Side-chain requirements of a nanobody interface with a LytTR family regulator

The site on this LytTR family transcriptional regulator from Emticicia posed a problem of mixed chemistry. Strand, helix and loop residues placed acidic and basic side chains beside tyrosines and aliphatic groups, so a binder had to cover nonpolar surface while accommodating nearby charges and hydrogen-bonding groups. All structures and outcomes described here were computed, with each verdict resting on a model's assessment of the interface and none on an experiment.

The target sequence, possibly a single domain of the protein, was: MMIQEPLLQLGWRTKIDPFTILFMRADSNYTEVHLNNGNMILSATSLGRLAKRLPSCQFIRPNRSVLVNLDFLTEYQRRDKSIKLNNNEVIQVSRRRTKQVTRSINTY

The starting nanobody was: EVQLQASGGGLVQAGGSLRLSCAASRSDIIFFLSGWYRQAPGKQRELVASITIDGTTNYPDSVKGRFAISRDNAENTVYLQMNSLKPEDTAVYYCNTGITRRLQFWGQGTQVTVSS

The predicted pose of the binder on its target:
Amino acid sequence: MMIQEPLLQLGWRTKIDPFTILFMRADSNYTEVHLNNGNMILSATSLGRLAKRLPSCQFIRPNRSVLVNLDFLTEYQRRDKSIKLNNNEVIQVSRRRTKQVTRSINTY
Amino acid sequence: EVQLQASGGGLVQAGGSLRLSCAASRSDIIFFLSGWYRQAPGKQRELVASITIDGTTNYPDSVKGRFAISRDNAENTVYLQMNSLKPEDTAVYYCNTGITRRLQFWGQGTQVTVSS
């Protein structure tokens, strides 16, 4: 049985399906929300606040600046502990977060 | 592209032993869960052993105590030691491994035949 996820509100009139999020990146006072179709939406809501609204079993925070959707992970690379996404984006996992990220990938 | 190479099957007399190997083509990728499955003619494929990257193993009662799974994380290779083999262990054995539980790869089968 599939459970429908609620829409994620990015601004006053902007809601998206969280399953379409490829990754999000903090950029100064804004969060870039990158979608799997290649589009990007800017949100005035901080990355940390957006992350709290998303299922933690599916979205992980490999470093302070990035949140990734595990549905689009294609590799977890041994040498640098980096995540590769289906668009070939490579995101470094910070040393502080390695244990939690490894566990999240392992259980996903 | 990840490819798995399974080997070590063959013909063995009941009571004998075999060791199966499953090597992944990519040693630079972390694989978290690996397993061996088997399928005999007319039967459903069943798990015979699993192992996580941290070494936790799981076995069904039908093989527990006789089969042992192990892994070499540096080479991304998984082994199945099969002891005290019985004719009912005759099957095609398949290995799999995964980056996540939802992103998994399968090897070609290797035939194990146990004669009475």
């Amino acid at each position: 049985m599939m459970i429908q996820e609620p829409l994620l509100q990015l601004g006053w009139r902007t809601k998206i399906d969280p399953f379409t999020i490829l990754f999000m990146r903090a950029d100064s006072n804004y969060t870039e929300v990158h979608l799997n179709n290649g589009n990007m939406i800017l949100s005035a809501t901080s990355l940390g606040r957006l992350a709290k609204r998303l299922p933690s079993c599916q979205f992980i925070r490999p470093n302070r600046s990035v949140l990734v959707n595990l549905d689009f992970l294609t590799e977890y690379q041994r040498r640098d502990k980096s995540i590769k996404l289906n668009n070939n984006e490579v995101i470094q996992v910070s040393r502080r977060r390695t244990k939690q990220v490894t566990r999240s990938i392992n259980t996903y | 592209e990840v490819q798995l190479q399974a080997s070590g099957g063959g013909l063995v007399q009941a009571g004998g032993s075999l060791r199966l190997s499953c090597a992944a083509s990519r040693s630079d990728i972390i694989f978290f869960l690996s397993g061996w499955y088997r399928q005999a003619p007319g039967k459903q494929r069943e798990l015979v052993a699993s192992i996580t990257i941290d070494g936790t193993t799981n076995y069904p009662d039908s093989v527990k105590g006789r089969f042992a799974i192990s892994r070499d994380n540096a080479e991304n290779t998984v082994y199945l030691q099969m002891n005290s083999l019985k004719p009912e262990d005759t099957a095609v054995y398949y290995c799999n491994t995964g980056i996540t539980r939802r992103l998994q790869f399968w090897g070609q089968g290797t035939q194990v035949t146990v004669s009475s």

Residues were numbered sequentially along each chain, without an antibody numbering scheme. Initially, the binder's CDR1 lay along target residues E75 to R78 and reached the helix bearing T102, I105 and N106, while CDR3 touched target D71, T74, E75, N106 and Y108. Each variant was made from, and compared with, the best design up to that point, called the working design.

The first variant changed I to F at position 30 in CDR1. The isoleucine had packed against target Y76, R78 and K81 and shared a backbone hydrogen bond with Y76. Computed binding went down sharply. The model could not place the variant with confidence, perhaps because a rigid ring did not fit where the main chains paired.

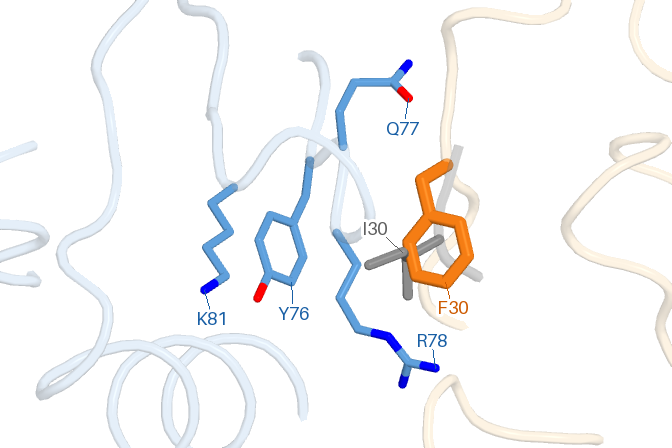
I to F at position 30 is shown near target Y76, Q77, R78 and K81, with the old side chain gray, the new one orange and target residues blue. Here and below, any dashes link polar atoms that lie close in one sampled model; a bond that most other predictions lack is treated as absent in the text.

In CDR3, R was changed to E at position 101. The arginine had rested on target Y108 and formed hydrogen bonds to the backbones of N106 and Y108. This edit was predicted to weaken binding greatly. No reliable complex emerged, and a shorter, negative side chain was plausibly a poor partner for backbone carbonyls and an aromatic face.

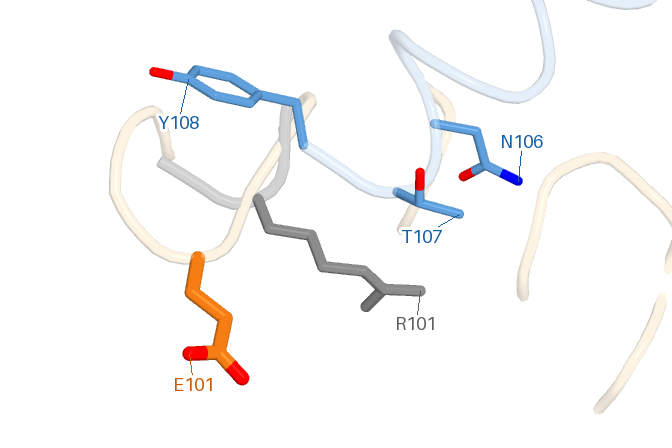
R to E at position 101 is overlaid on the earlier design's pose, beside target N106, T107 and Y108.

Three edits came together next: I to Y at position 53 in CDR2, R to K at position 101 and L to N at position 103. Of the old residues, I53 had no stable contact, R101 engaged target N106 and Y108, and L103 lay against target T74. The variant was a better predicted binder and became the working design. The backbone of Y53 now hydrogen-bonded to target N106, N103 bonded to the backbone of target L73, and K101 only grazed Y108. Binder I99 gained packing on target L73 and Y76, while binder I29 lost its bond to R78 and binder R102 its contacts with Y108. The new polar contacts may have outweighed these losses, but the comparison could not credit any single edit.

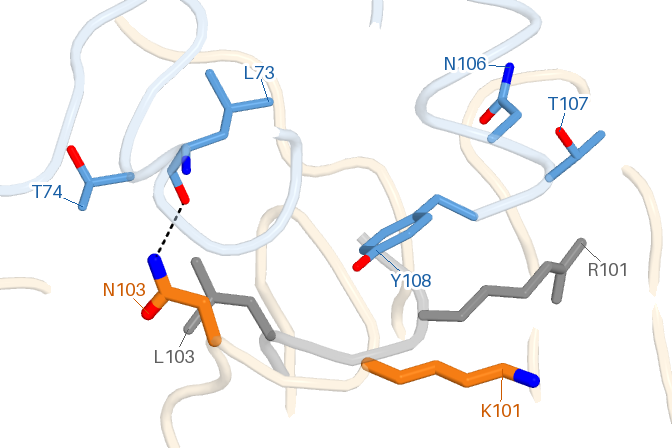
R to K at position 101 and L to N at position 103 appear with target L73, T74, N106, T107 and Y108.

Another variant changed F to M at position 32 in CDR1, where the ring had sat among target Y76, T102, I105 and N106. It was far inferior by the score. Methionine touched the same four residues, and binder R102 regained Y108, but binder Y53 lost its bond to N106 and binder I99 slipped off T74 and E75. A flexible chain probably filled this space less well than a flat ring and held the neighboring loops less firmly.

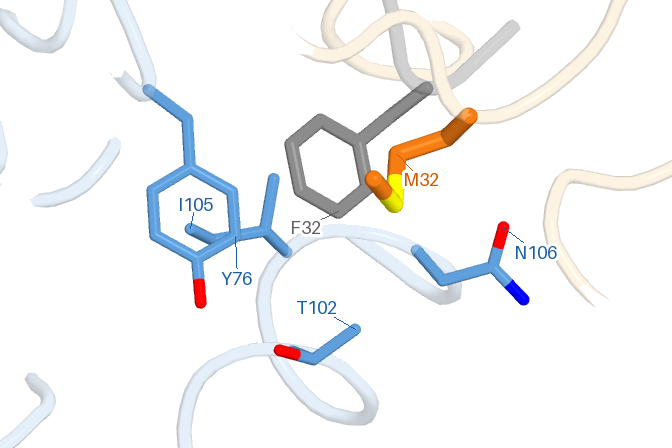
F to M at position 32 is drawn among target Y76, T102, I105 and N106.

Position 101 was then changed from K to V, replacing a lysine that only brushed target Y108. Computed binding went down. Valine made no lasting contact, although binder I29 recovered its bond to R78 and binder R102 packed on D71. The contacts explained little, but together with the glutamate result the decline suggested a preference for a long, positive side chain.

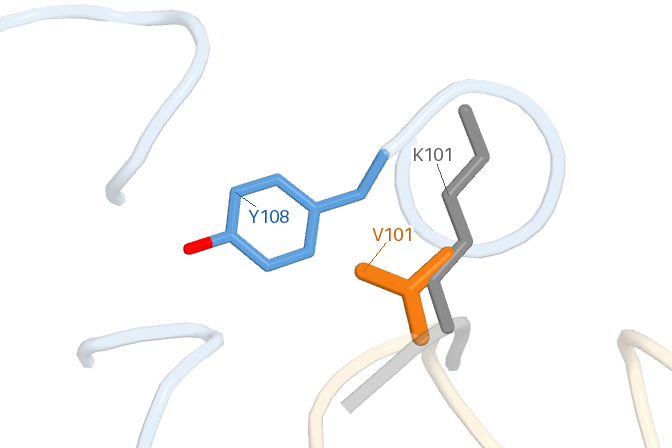
K to V at position 101 is shown beside target Y108.

The edit F to Y at position 32 added a hydroxyl to the ring lodged between target Y76 and the helix. It was expected to reduce affinity severely. The prediction yielded no dependable binding arrangement, which suggested that the space offered the hydroxyl either too little room or no hydrogen-bonding partner.

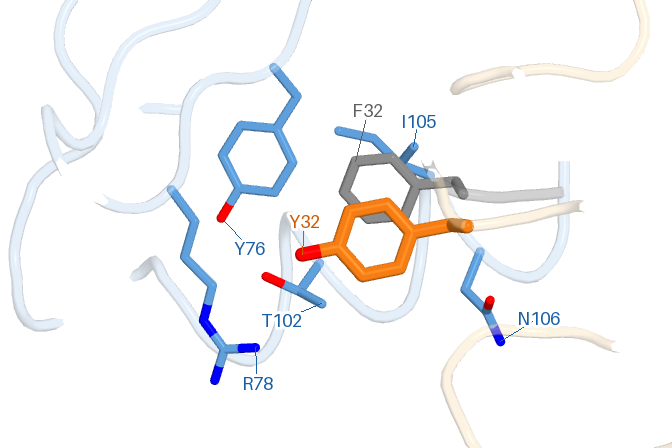
F to Y at position 32 appears with target Y76, R78, T102, I105 and N106.

In CDR2, Y was changed to S at position 53, whose backbone had bonded to target N106. Computed binding stayed about level, and tyrosine was retained. Serine preserved the backbone bond and added a side-chain bond to N106, while binder I29 bonded to R78 and binder R102 packed on D71. The aromatic ring therefore seemed dispensable.

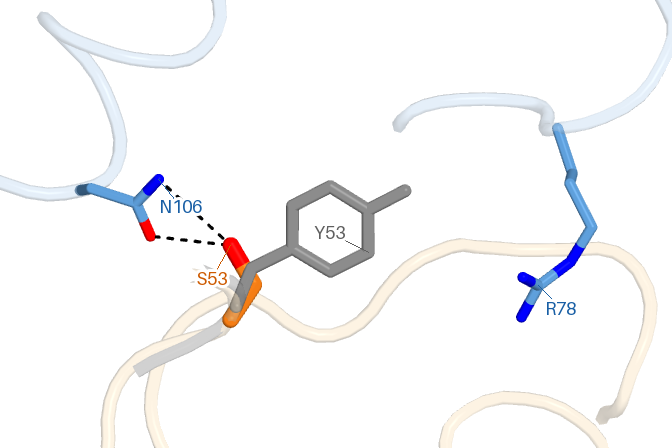
Y to S at position 53 is drawn with target R78 and N106.

A further variant changed F to H at position 32, again replacing the ring that contacted target Y76, T102, I105 and N106. It was a much poorer predicted binder. The model found no convincing placement for it. Histidine is flat but smaller and more polar, so the three substitutions together implied a need for both the shape and the nonpolar character of phenylalanine.

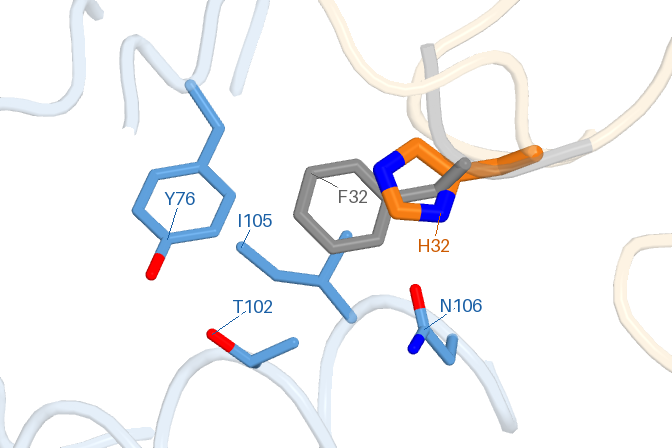
F to H at position 32 is shown among target Y76, T102, I105 and N106.

The edit I to V at position 99 shortened a CDR3 side chain that had covered target L73, T74, E75 and Y76. The two designs were comparable by the score, and isoleucine stayed. Valine kept the first three contacts but lost Y76, and binder R102 gained packing on D71. The extra carbon apparently contributed little.

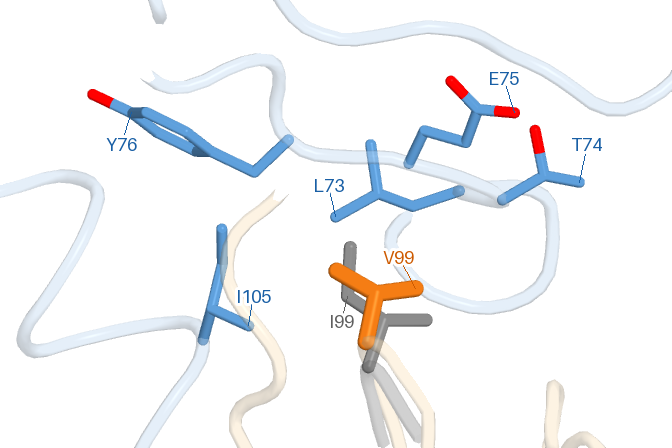
I to V at position 99 appears beside target L73, T74, E75, Y76 and I105.

In CDR1, I was changed to L at position 29, where the side chain had rested on target E75 and Q77. This was predicted to strengthen binding, and the edit entered the working design. Leucine kept both contacts, and its backbone hydrogen-bonded to target R78. Moving the branch away from the main chain may have eased the loop's fit against the strand. The bond alone was an incomplete explanation, since it had reappeared in earlier variants that brought no gain.

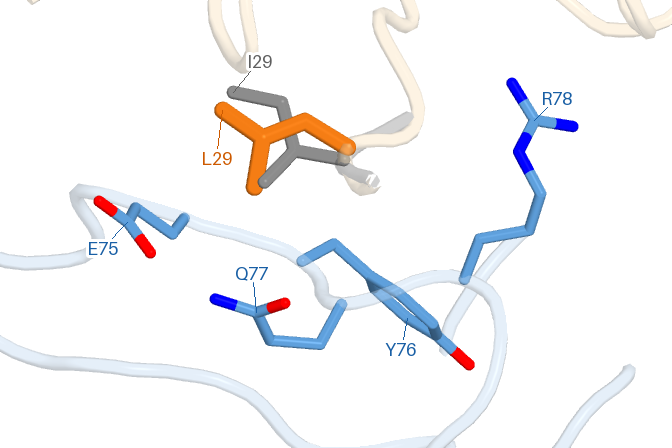
I to L at position 29 is drawn with target E75, Y76, Q77 and R78.

The next edit, L to F at position 33, concerned a CDR1 residue with no persistent target contact. Computed binding went up, and this variant became the working design. Phenylalanine made no steady contact either, so the interface did not account for the gain. Better packing within the nanobody, supporting the adjacent F32, was one possibility.

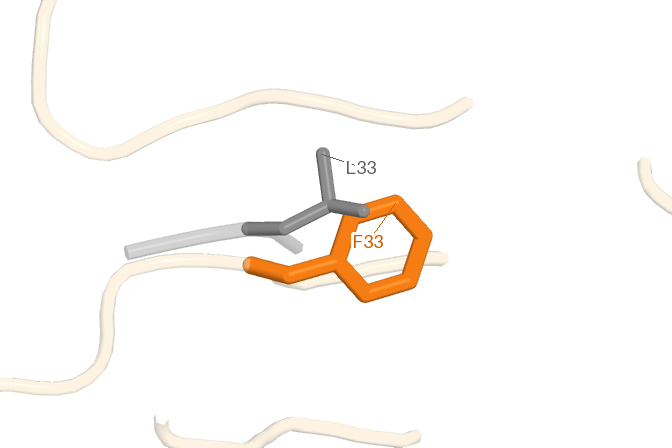
L to F at position 33 is shown, with no target residue near enough to draw.

The edit Y to I at position 53 restored the starting residue at a place where the backbone had been bonding to target N106. The variant was inferior by the score. Isoleucine merely packed against N106, and two other hydrogen bonds of the working design vanished, from the backbone of binder D54 to N106 and from binder D28 to Q77. Since tyrosine and serine both supported the backbone bond, branching close to the main chain may have hindered that approach. This reversal also suggested that Y53 had contributed to the earlier three-edit gain.

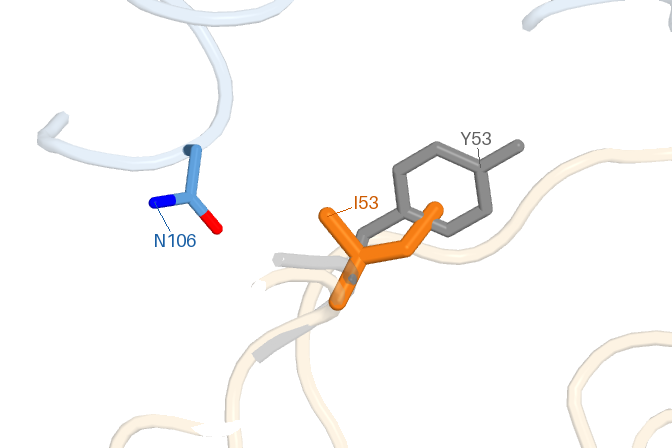
Y to I at position 53 appears next to target N106.

One variant combined R to N at position 26, L to K at position 29 and R to W at position 102. Binder R26 had formed a salt bridge with target E75, L29 had contacted E75, Q77 and R78, and R102 had paired with D71 while lying on Y108. The combination was expected to reduce affinity greatly. N26 held no contact, K29 packed and formed a salt bridge with E75 but lost Q77 and R78, and W102 lay on Y108 and bonded to its backbone. Binder D28 also lost Q77. Giving up both arginine salt bridges was a plausible cost, though the edits could not be separated.

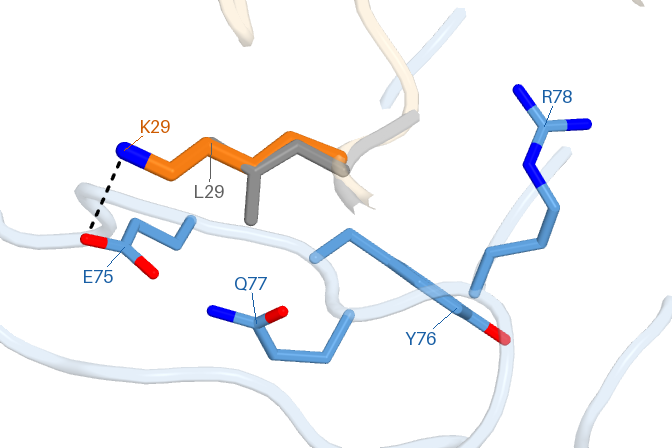
L to K at position 29 is drawn with target E75, Y76, Q77 and R78.

Position 30 was changed from I to N, replacing a residue that packed on target Y76 and R78 and paired with the Y76 backbone. Computed binding went down steeply. No trustworthy complex was obtained. With the phenylalanine result, this pointed to a position needing a nonpolar side chain of moderate size.

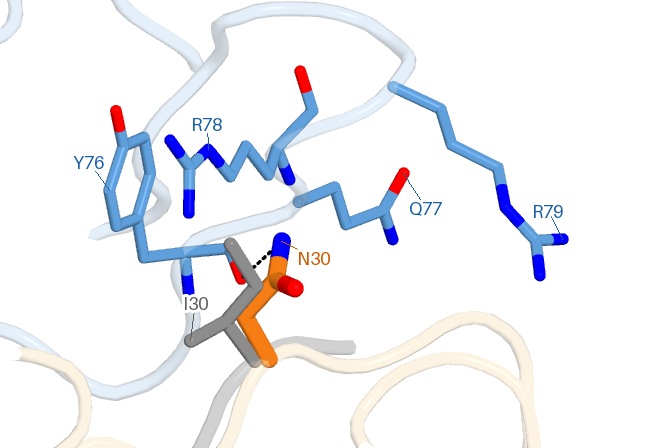
I to N at position 30 is shown near target Y76, Q77, R78 and R79.

The edit L to E at position 29 replaced the leucine that lay on target E75 and Q77 and bonded through its backbone to R78. It was predicted to weaken binding markedly. Glutamate still touched E75, bringing two negative charges together, while the Q77 and R78 contacts and the bond from binder D28 to Q77 disappeared. Repulsion was the likely cause.

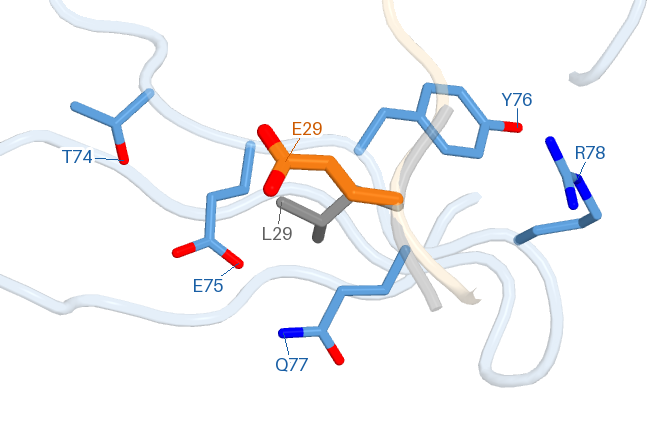
L to E at position 29 appears with target T74, E75, Y76, Q77 and R78.

In CDR1, S was changed to Y at position 27, which had bonded through its backbone to target R78. The variant was a poorer predicted binder. Tyrosine kept that bond and added nothing, leaving the decline unexplained by contacts. The bulky ring may have altered the loop's preferred shape.

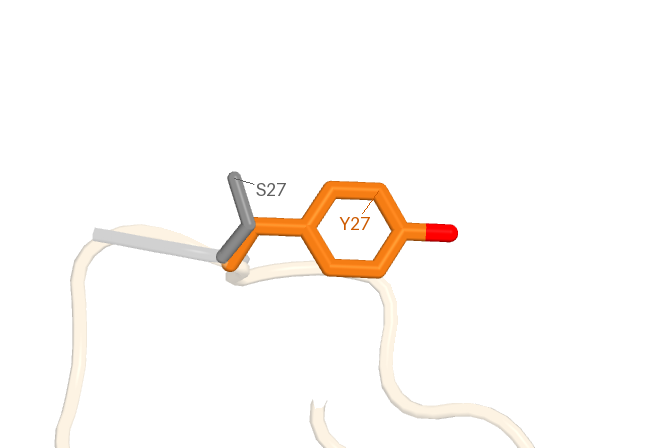
S to Y at position 27 is shown, with no target residue close enough to include.

The best design overall carried L29, F33, Y53, K101 and N103. It was a far better predicted binder than the start, with a confidently modelled interface. Its sequence was: EVQLQASGGGLVQAGGSLRLSCAASRSDLIFFFSGWYRQAPGKQRELVASITYDGTTNYPDSVKGRFAISRDNAENTVYLQMNSLKPEDTAVYYCNTGITKRNQFWGQGTQVTVSS

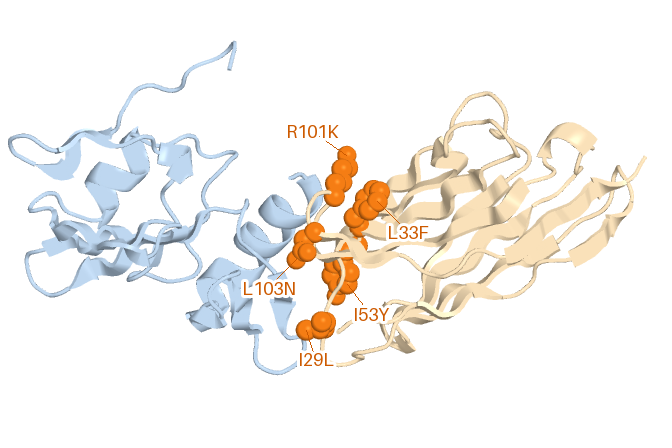
The whole final complex is shown with the target pale blue, the binder pale orange and the side chains that differ from the start as orange spheres.

Taken together, the predictions favored an interface carried by CDR1, with its backbone paired to target Y76 and R78. They called for a medium-sized aliphatic residue at binder position 30, phenylalanine at 32 between Y76 and the helix, and leucine at 29 over E75 and Q77, with phenylalanine at 33 helping for reasons that remained unclear. Position 53 accepted tyrosine or serine, both of which let the backbone reach target N106. In CDR3, position 99 accepted isoleucine or valine, 101 appeared to prefer a long basic residue, and N103 bonded to the target backbone, finally at T74, though its contribution was never isolated. Binder R26 and R102, paired with target E75 and D71, seemed worth keeping, with the same caveat. The predictions disfavored acidic residues at 29 and 101, valine at 101, an aromatic or polar replacement at 30, tyrosine at 27, isoleucine at 53, and every tested substitute for phenylalanine at 32.